User: What surface does this 64-residue minibinder cover on its target, a UspA domain-containing protein from Myxococcia?

Target: MIHHILVAIDGSQTSRKAARFAHDLAQQTGSRITLLFVLEPPRMLSLGFLDSEIISGPQRSPEELDAVRRMLDEVAADLPKAQVEKVVEIGRPADTIVSMADKLGADHIVVGARGLNPGGKWLLGSVSDRVVQHAGRPVTVVH

Starting binder: DYENAKWIKIAGVLRDEKGREMPVSIVLPESEKAEQLRLLALMGLEVLEIEVSDFIPAFQREQQ

Advisor: It covers the edge of the target's last strand, Val139 to Val142, pairing with it through its own second strand. On one side, the binder's first helix meets the target helix bearing Phe21, Leu25 and Gln28. On the other, its tail lies across target Val132 to Gly136. All structures and outcomes here are computed predictions, with nothing measured.

User: Is the binder variant with Pro23Ile and Pro57His worse at binding than the start?

Advisor: No, it is predicted to be equivalent. Ile23 keeps the backbone hydrogen bond to target His143 but loses proline's contact with target Trp122, while His57 gives up a faint touch on target Gln133. Binder Ser25 gains a bond to His143, and binder Ala58 loses one to Gln133. The start remains the running best.

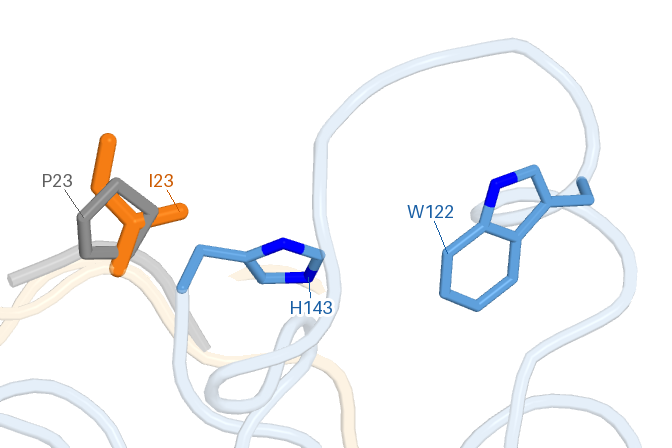
Pro23Ile beside target Trp122 and His143, with the old side chain gray, the new one orange and target residues blue. Each close-up shows one of several predicted models, with close polar atoms joined by dashes; the text counts only contacts that most of the models share.

User: What would you anticipate from Met43Asp with Ala58Tyr?

Advisor: Essentially no predicted change, so neither is kept. Met43, in the first helix, rests against target Phe21, Asp24 and Leu25, whereas the short, charged aspartate only grazes target Gln28. Tyr58 preserves alanine's contacts and adds a hydrogen bond to target Gln133, which might offset the loss.

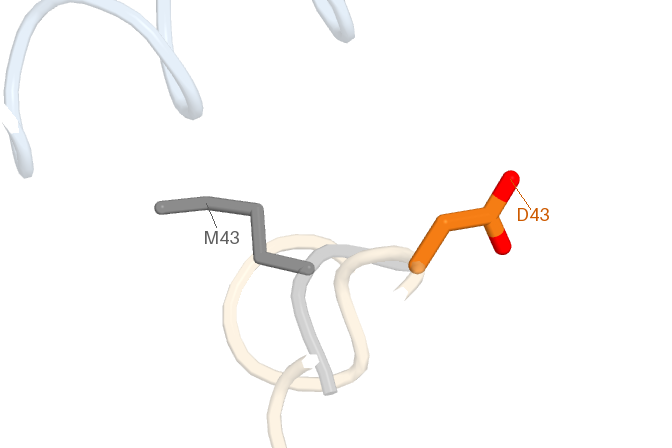
Met43Asp, with the old binder laid onto the new pose and no target residue near enough to draw.

User: Is Glu32Lys with Phe59Met enhancing, neutral or detrimental for affinity?

Advisor: Neutral, as modelled, and the start stays. Position 32 skims target Pro138 with either charge. Met59 loses the aromatic ring's contacts with target His134 and Gly136, suggesting that these are dispensable in this setting.

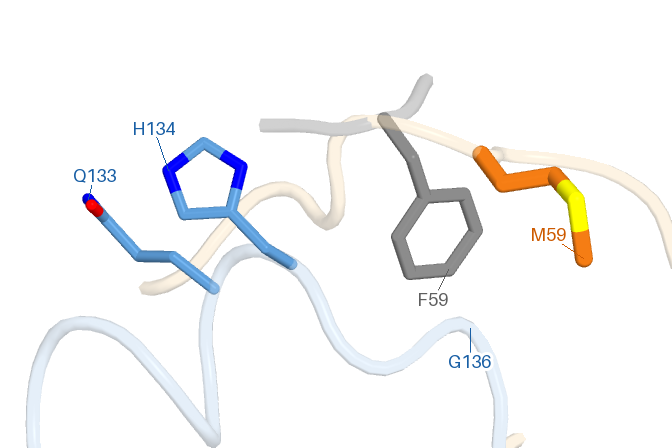
Phe59Met near target Gln133, His134 and Gly136.

User: Do Met22Gln and Val24Ile weaken or strengthen binding?

Advisor: They strengthen predicted binding, and this variant becomes the running best. Both lie in the pairing strand. Gln22 keeps methionine's contact with target Val142 but leaves target Lys17 and Phe21. Ile24 meets Phe21 and Val142 just as valine does, and its extra carbon may fill that hydrophobic patch better, though neither replacement is tested alone.

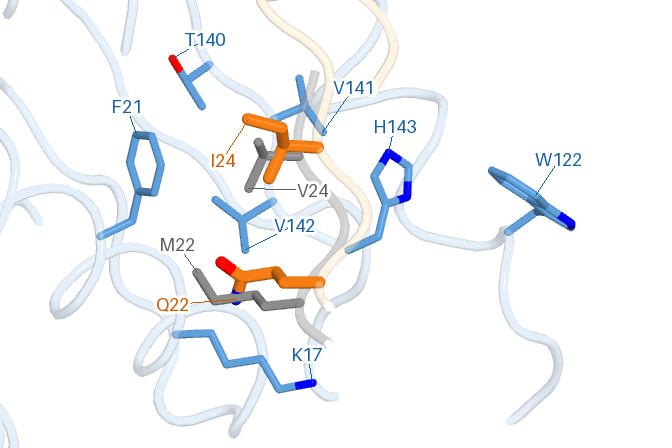
Val24Ile and Met22Gln among target residues including Lys17, Phe21 and Val142.

User: Does the binder bind better with Ile26Phe and Ala58Lys?

Advisor: No, it is predicted to bind far worse, and both are dropped. Phe26 stays against target Thr140 and also reaches target Phe21. In the second helix, Lys58 loses alanine's backbone hydrogen bonds to target Gln133, and binder Phe59 and Arg61 lose their bonds to that residue too. A loosened second helix is a plausible cause, but either replacement could be responsible.

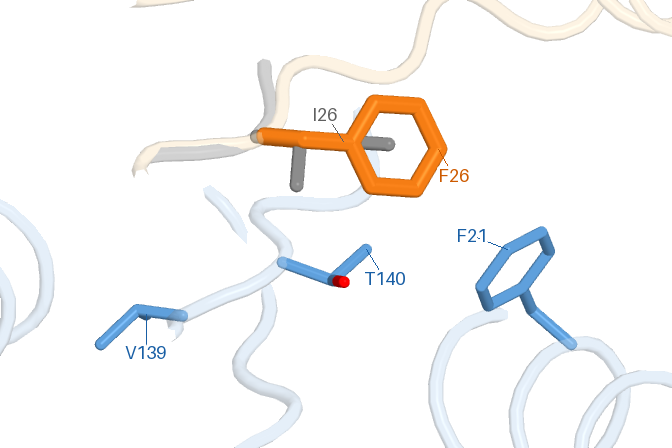
Ile26Phe with target Phe21, Val139 and Thr140.

User: Is the variant with Gly12Leu and Pro23Arg worse than the running best?

Advisor: No, it is predicted to be better, and both replacements carry forward. Leu12, in the first strand, brushes target Trp122, where glycine makes no lasting contact. Arg23 keeps the backbone bond to target His143 and extends along target Lys121 and Trp122, despite the lysine's like charge. Binder Ala11 also meets Trp122, so better coverage of that large ring may explain the pair's gain.

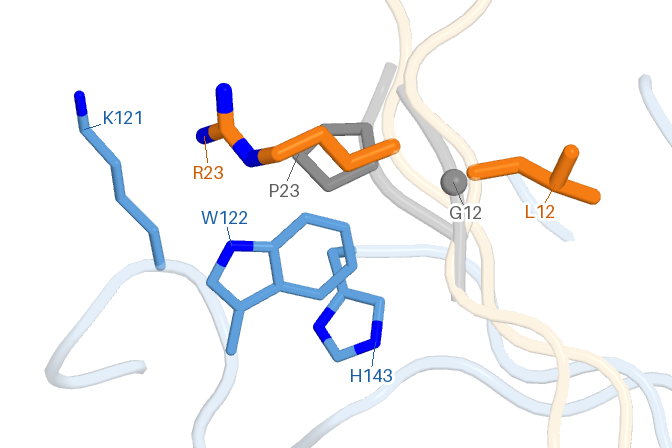
Pro23Arg and Gly12Leu with target Lys121, Trp122 and His143.

User: What would you expect from Arg23Glu with Leu28Tyr?

Advisor: A decline in predicted binding, so the running best stands. Glutamate might seem a natural partner for target Lys121, yet it loses contact with both that residue and target Trp122. Binder Ala11 and Val13 also leave the tryptophan, while Tyr28 meets target Pro138 as leucine does. Covering Trp122 may matter more than matching charges, although the tyrosine could contribute.

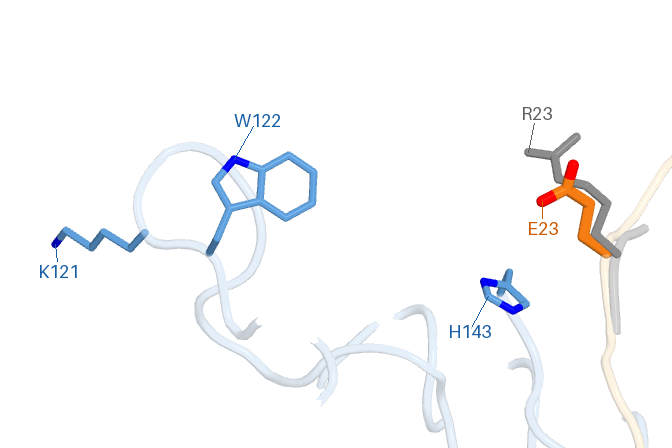
Arg23Glu with target Lys121, Trp122 and His143.

User: How would you classify Arg23Tyr with Phe55Met?

Advisor: Neutral for computed affinity, and neither is adopted. Tyr23 covers target Lys121, Trp122 and His143 much as arginine does, so positive charge appears unnecessary. In the binder's loop, Met55 retains a hydrophobic contact with target Val132 while giving up target Gln133.

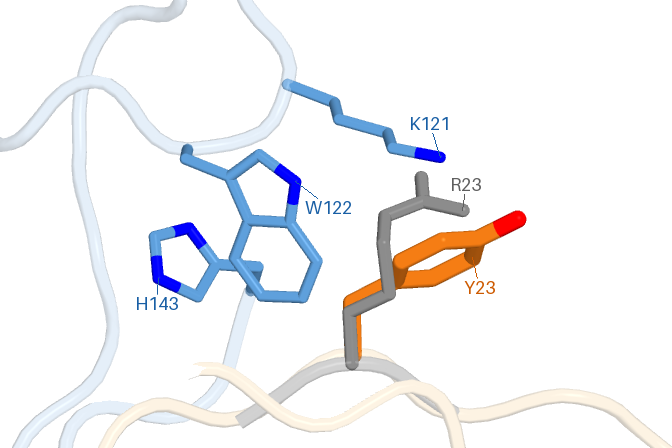
Arg23Tyr with target Lys121, Trp122 and His143.

User: Do Leu12Ile and Arg61Lys weaken or strengthen binding?

Advisor: Neither; predicted binding is steady, and the running best is unchanged. Ile12 touches target Trp122 as lightly as leucine. The shorter Lys61 loses arginine's hydrogen bond to target Gln133, so that bond alone seems to count for little.

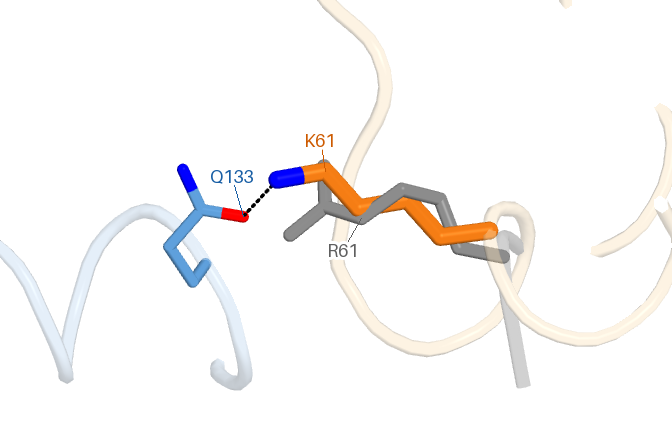
Arg61Lys beside target Gln133.

User: Is binding better with Ile26Phe and Glu35Asp?

Advisor: No, it is modelled as about the same, and the pair is set aside. Phe26 again adds target Phe21 to its contact with target Thr140, while neither acid at position 35 engages the target. Since phenylalanine is tolerated here, Ala58Lys becomes the likelier cause of the earlier large drop, although the surrounding binder now differs.

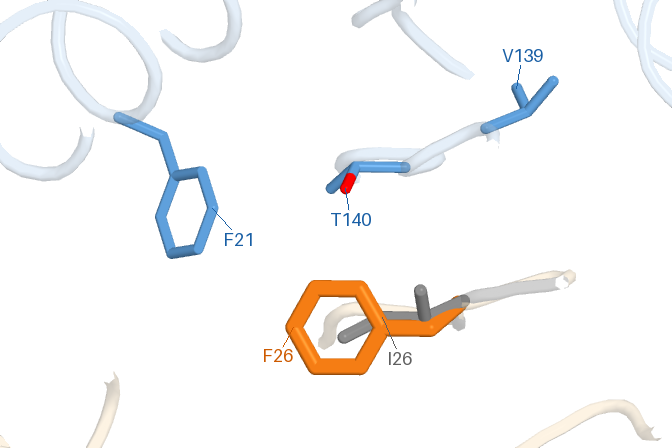
Ile26Phe near target Phe21, Val139 and Thr140.

User: Is the variant with Ser25Thr and Phe59Trp worse than the running best?

Advisor: No, it is equivalent in the predictions and does not displace it. Thr25 preserves serine's backbone pairing with target Val141 and its hydrogen bond to target His143. Trp59 lies against target His134 and Gly136 like phenylalanine, its larger ring finding no new partner.

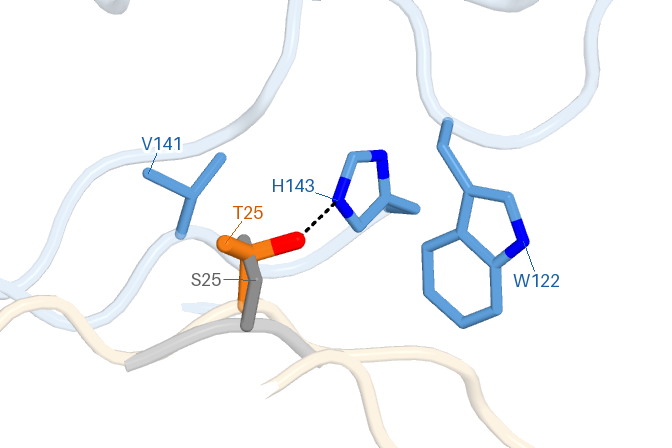
Ser25Thr with target Trp122, Val141 and His143.

User: What outcome would you anticipate for Leu12Met with Phe55Thr?

Advisor: A large decline in predicted binding, so both are discarded. Small, polar Thr55 loses phenylalanine's contacts with target Val132 and Gln133, and binder Ala58 loses a hydrogen bond to Gln133. Met12 gives up leucine's light touch on target Trp122. With methionine tolerated at 55, that site probably needs a sizeable hydrophobic group, though position 12 may share the blame.

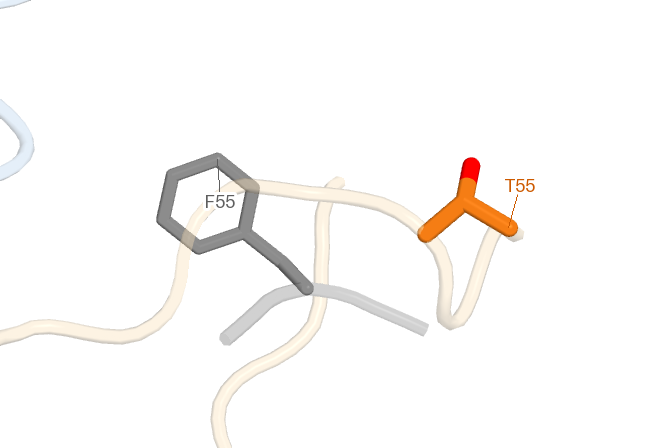
Phe55Thr, with the old binder laid onto the new pose and no target residue near enough to draw.

User: Is Ile26Leu with Leu39Thr enhancing, neutral or detrimental?

Advisor: Neutral, by prediction, so nothing carries forward. Leu26 maintains the contact with target Thr140. In the first helix, Thr39 exchanges leucine's contacts with target Leu25 and Thr29 for one with target Gln28, suggesting some latitude on this flank.

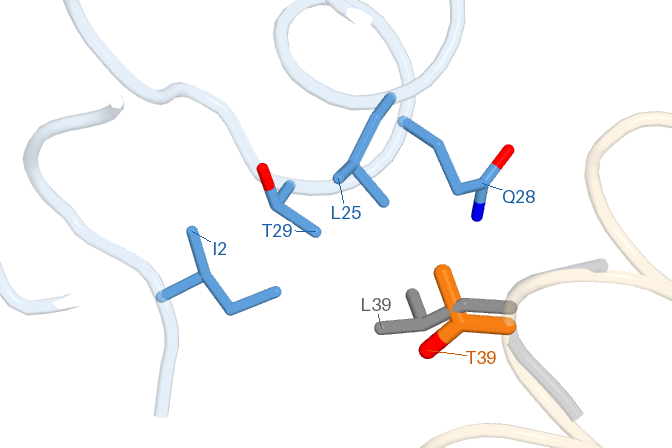
Leu39Thr with target Ile2, Leu25, Gln28 and Thr29.

User: Do Ser25Asn and Pro57His weaken or strengthen binding?

Advisor: They greatly weaken predicted binding and are not kept. Asn25 still bonds to target Val141 and His143, and His57 loses only a glancing contact with target Gln133. Elsewhere, binder Ala11 and Val13 leave target Trp122, and binder Arg23 leaves target Lys121. Pro57His appears in an earlier neutral variant, so suspicion falls on asparagine disturbing its surroundings, but its own contacts do not explain the drop.

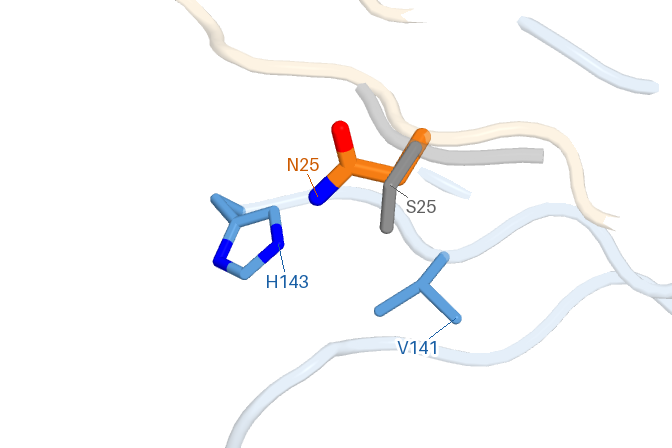
Ser25Asn with target Val141 and His143.

User: Does the binder do better with Gln36Arg and Leu40His?

Advisor: No, expected binding is about the same, and the running best holds. Arg36 turns glutamine's faint contacts into hydrogen bonds with target His108 and Thr140. The more polar His40 largely loses leucine's contact with target Phe21. Gain and loss may cancel, or both may be small.

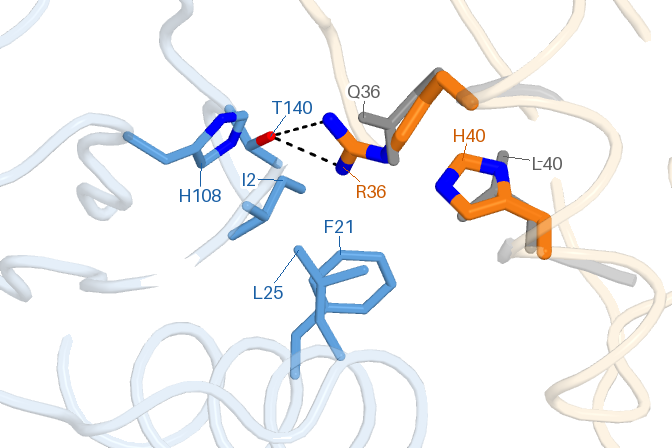
Gln36Arg and Leu40His among target residues including Phe21, His108 and Thr140.

User: Is the variant with Arg23Pro and Ser25Thr worse than the running best?

Advisor: No, it is predicted to be equivalent, and is not adopted. Pro23 loses target Lys121 but retains target Trp122 and the backbone bond to target His143, while Thr25 bonds as serine does. Restoring proline at no evident cost hints that Gly12Leu matters in the earlier gain, although no variant isolates it.

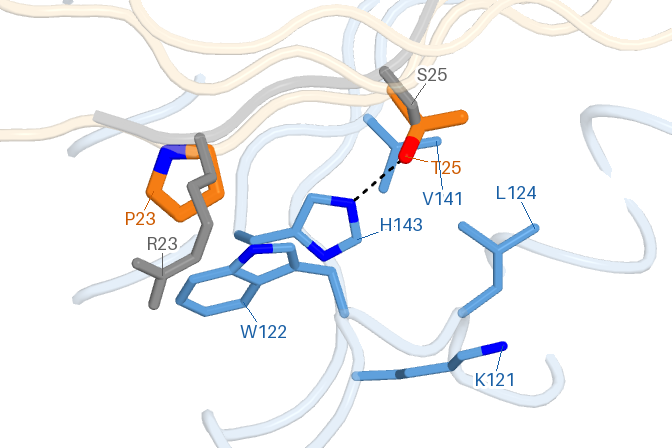
Arg23Pro and Ser25Thr among target residues including Lys121, Trp122, Val141 and His143.

User: Which design is best overall?

Advisor: The one carrying Gly12Leu, Met22Gln, Pro23Arg and Val24Ile, which is predicted to bind far better than the start, with a confidently modelled interface.

Final binder: DYENAKWIKIALVLRDEKGREQRISIVLPESEKAEQLRLLALMGLEVLEIEVSDFIPAFQREQQ

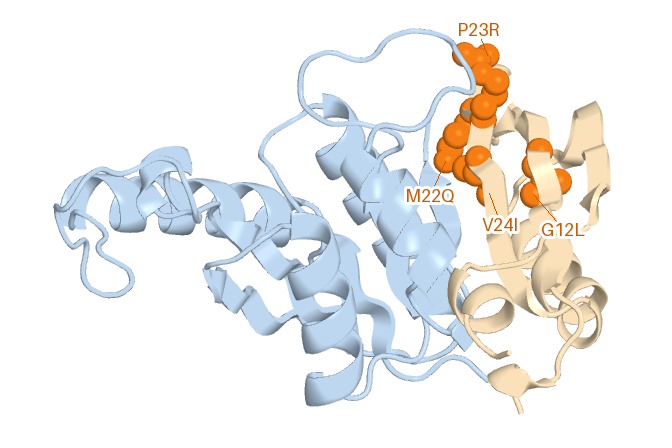
The final complex, with the target pale blue, the binder pale orange and side chains that differ from the start as orange spheres.

User: What does this target want from a binder?

Advisor: The predictions favor a strand whose positions 23, 25 and 27 pair with the backbone of target His143, Val141 and Val139. Along it, they favor hydrophobic Ile24 against target Phe21 and Val142, a small hydroxyl side chain at 25, and isoleucine, leucine or phenylalanine at 26. They also favor covering target Trp122 with binder residues 11 to 13, including leucine or isoleucine at 12, together with arginine, tyrosine or proline at 23.

In the tail, they favor phenylalanine or methionine at 55 against target Val132, and a residue at 58, such as alanine, that preserves backbone bonding to target Gln133. The binder's first helix and positions 59 and 61 appear more forgiving.

The replacements to treat warily are glutamate at 23, asparagine at 25, threonine at 55 and lysine at 58. Each accompanies weaker predicted binding and lost contact around target Trp122 or Gln133, though always alongside a second replacement.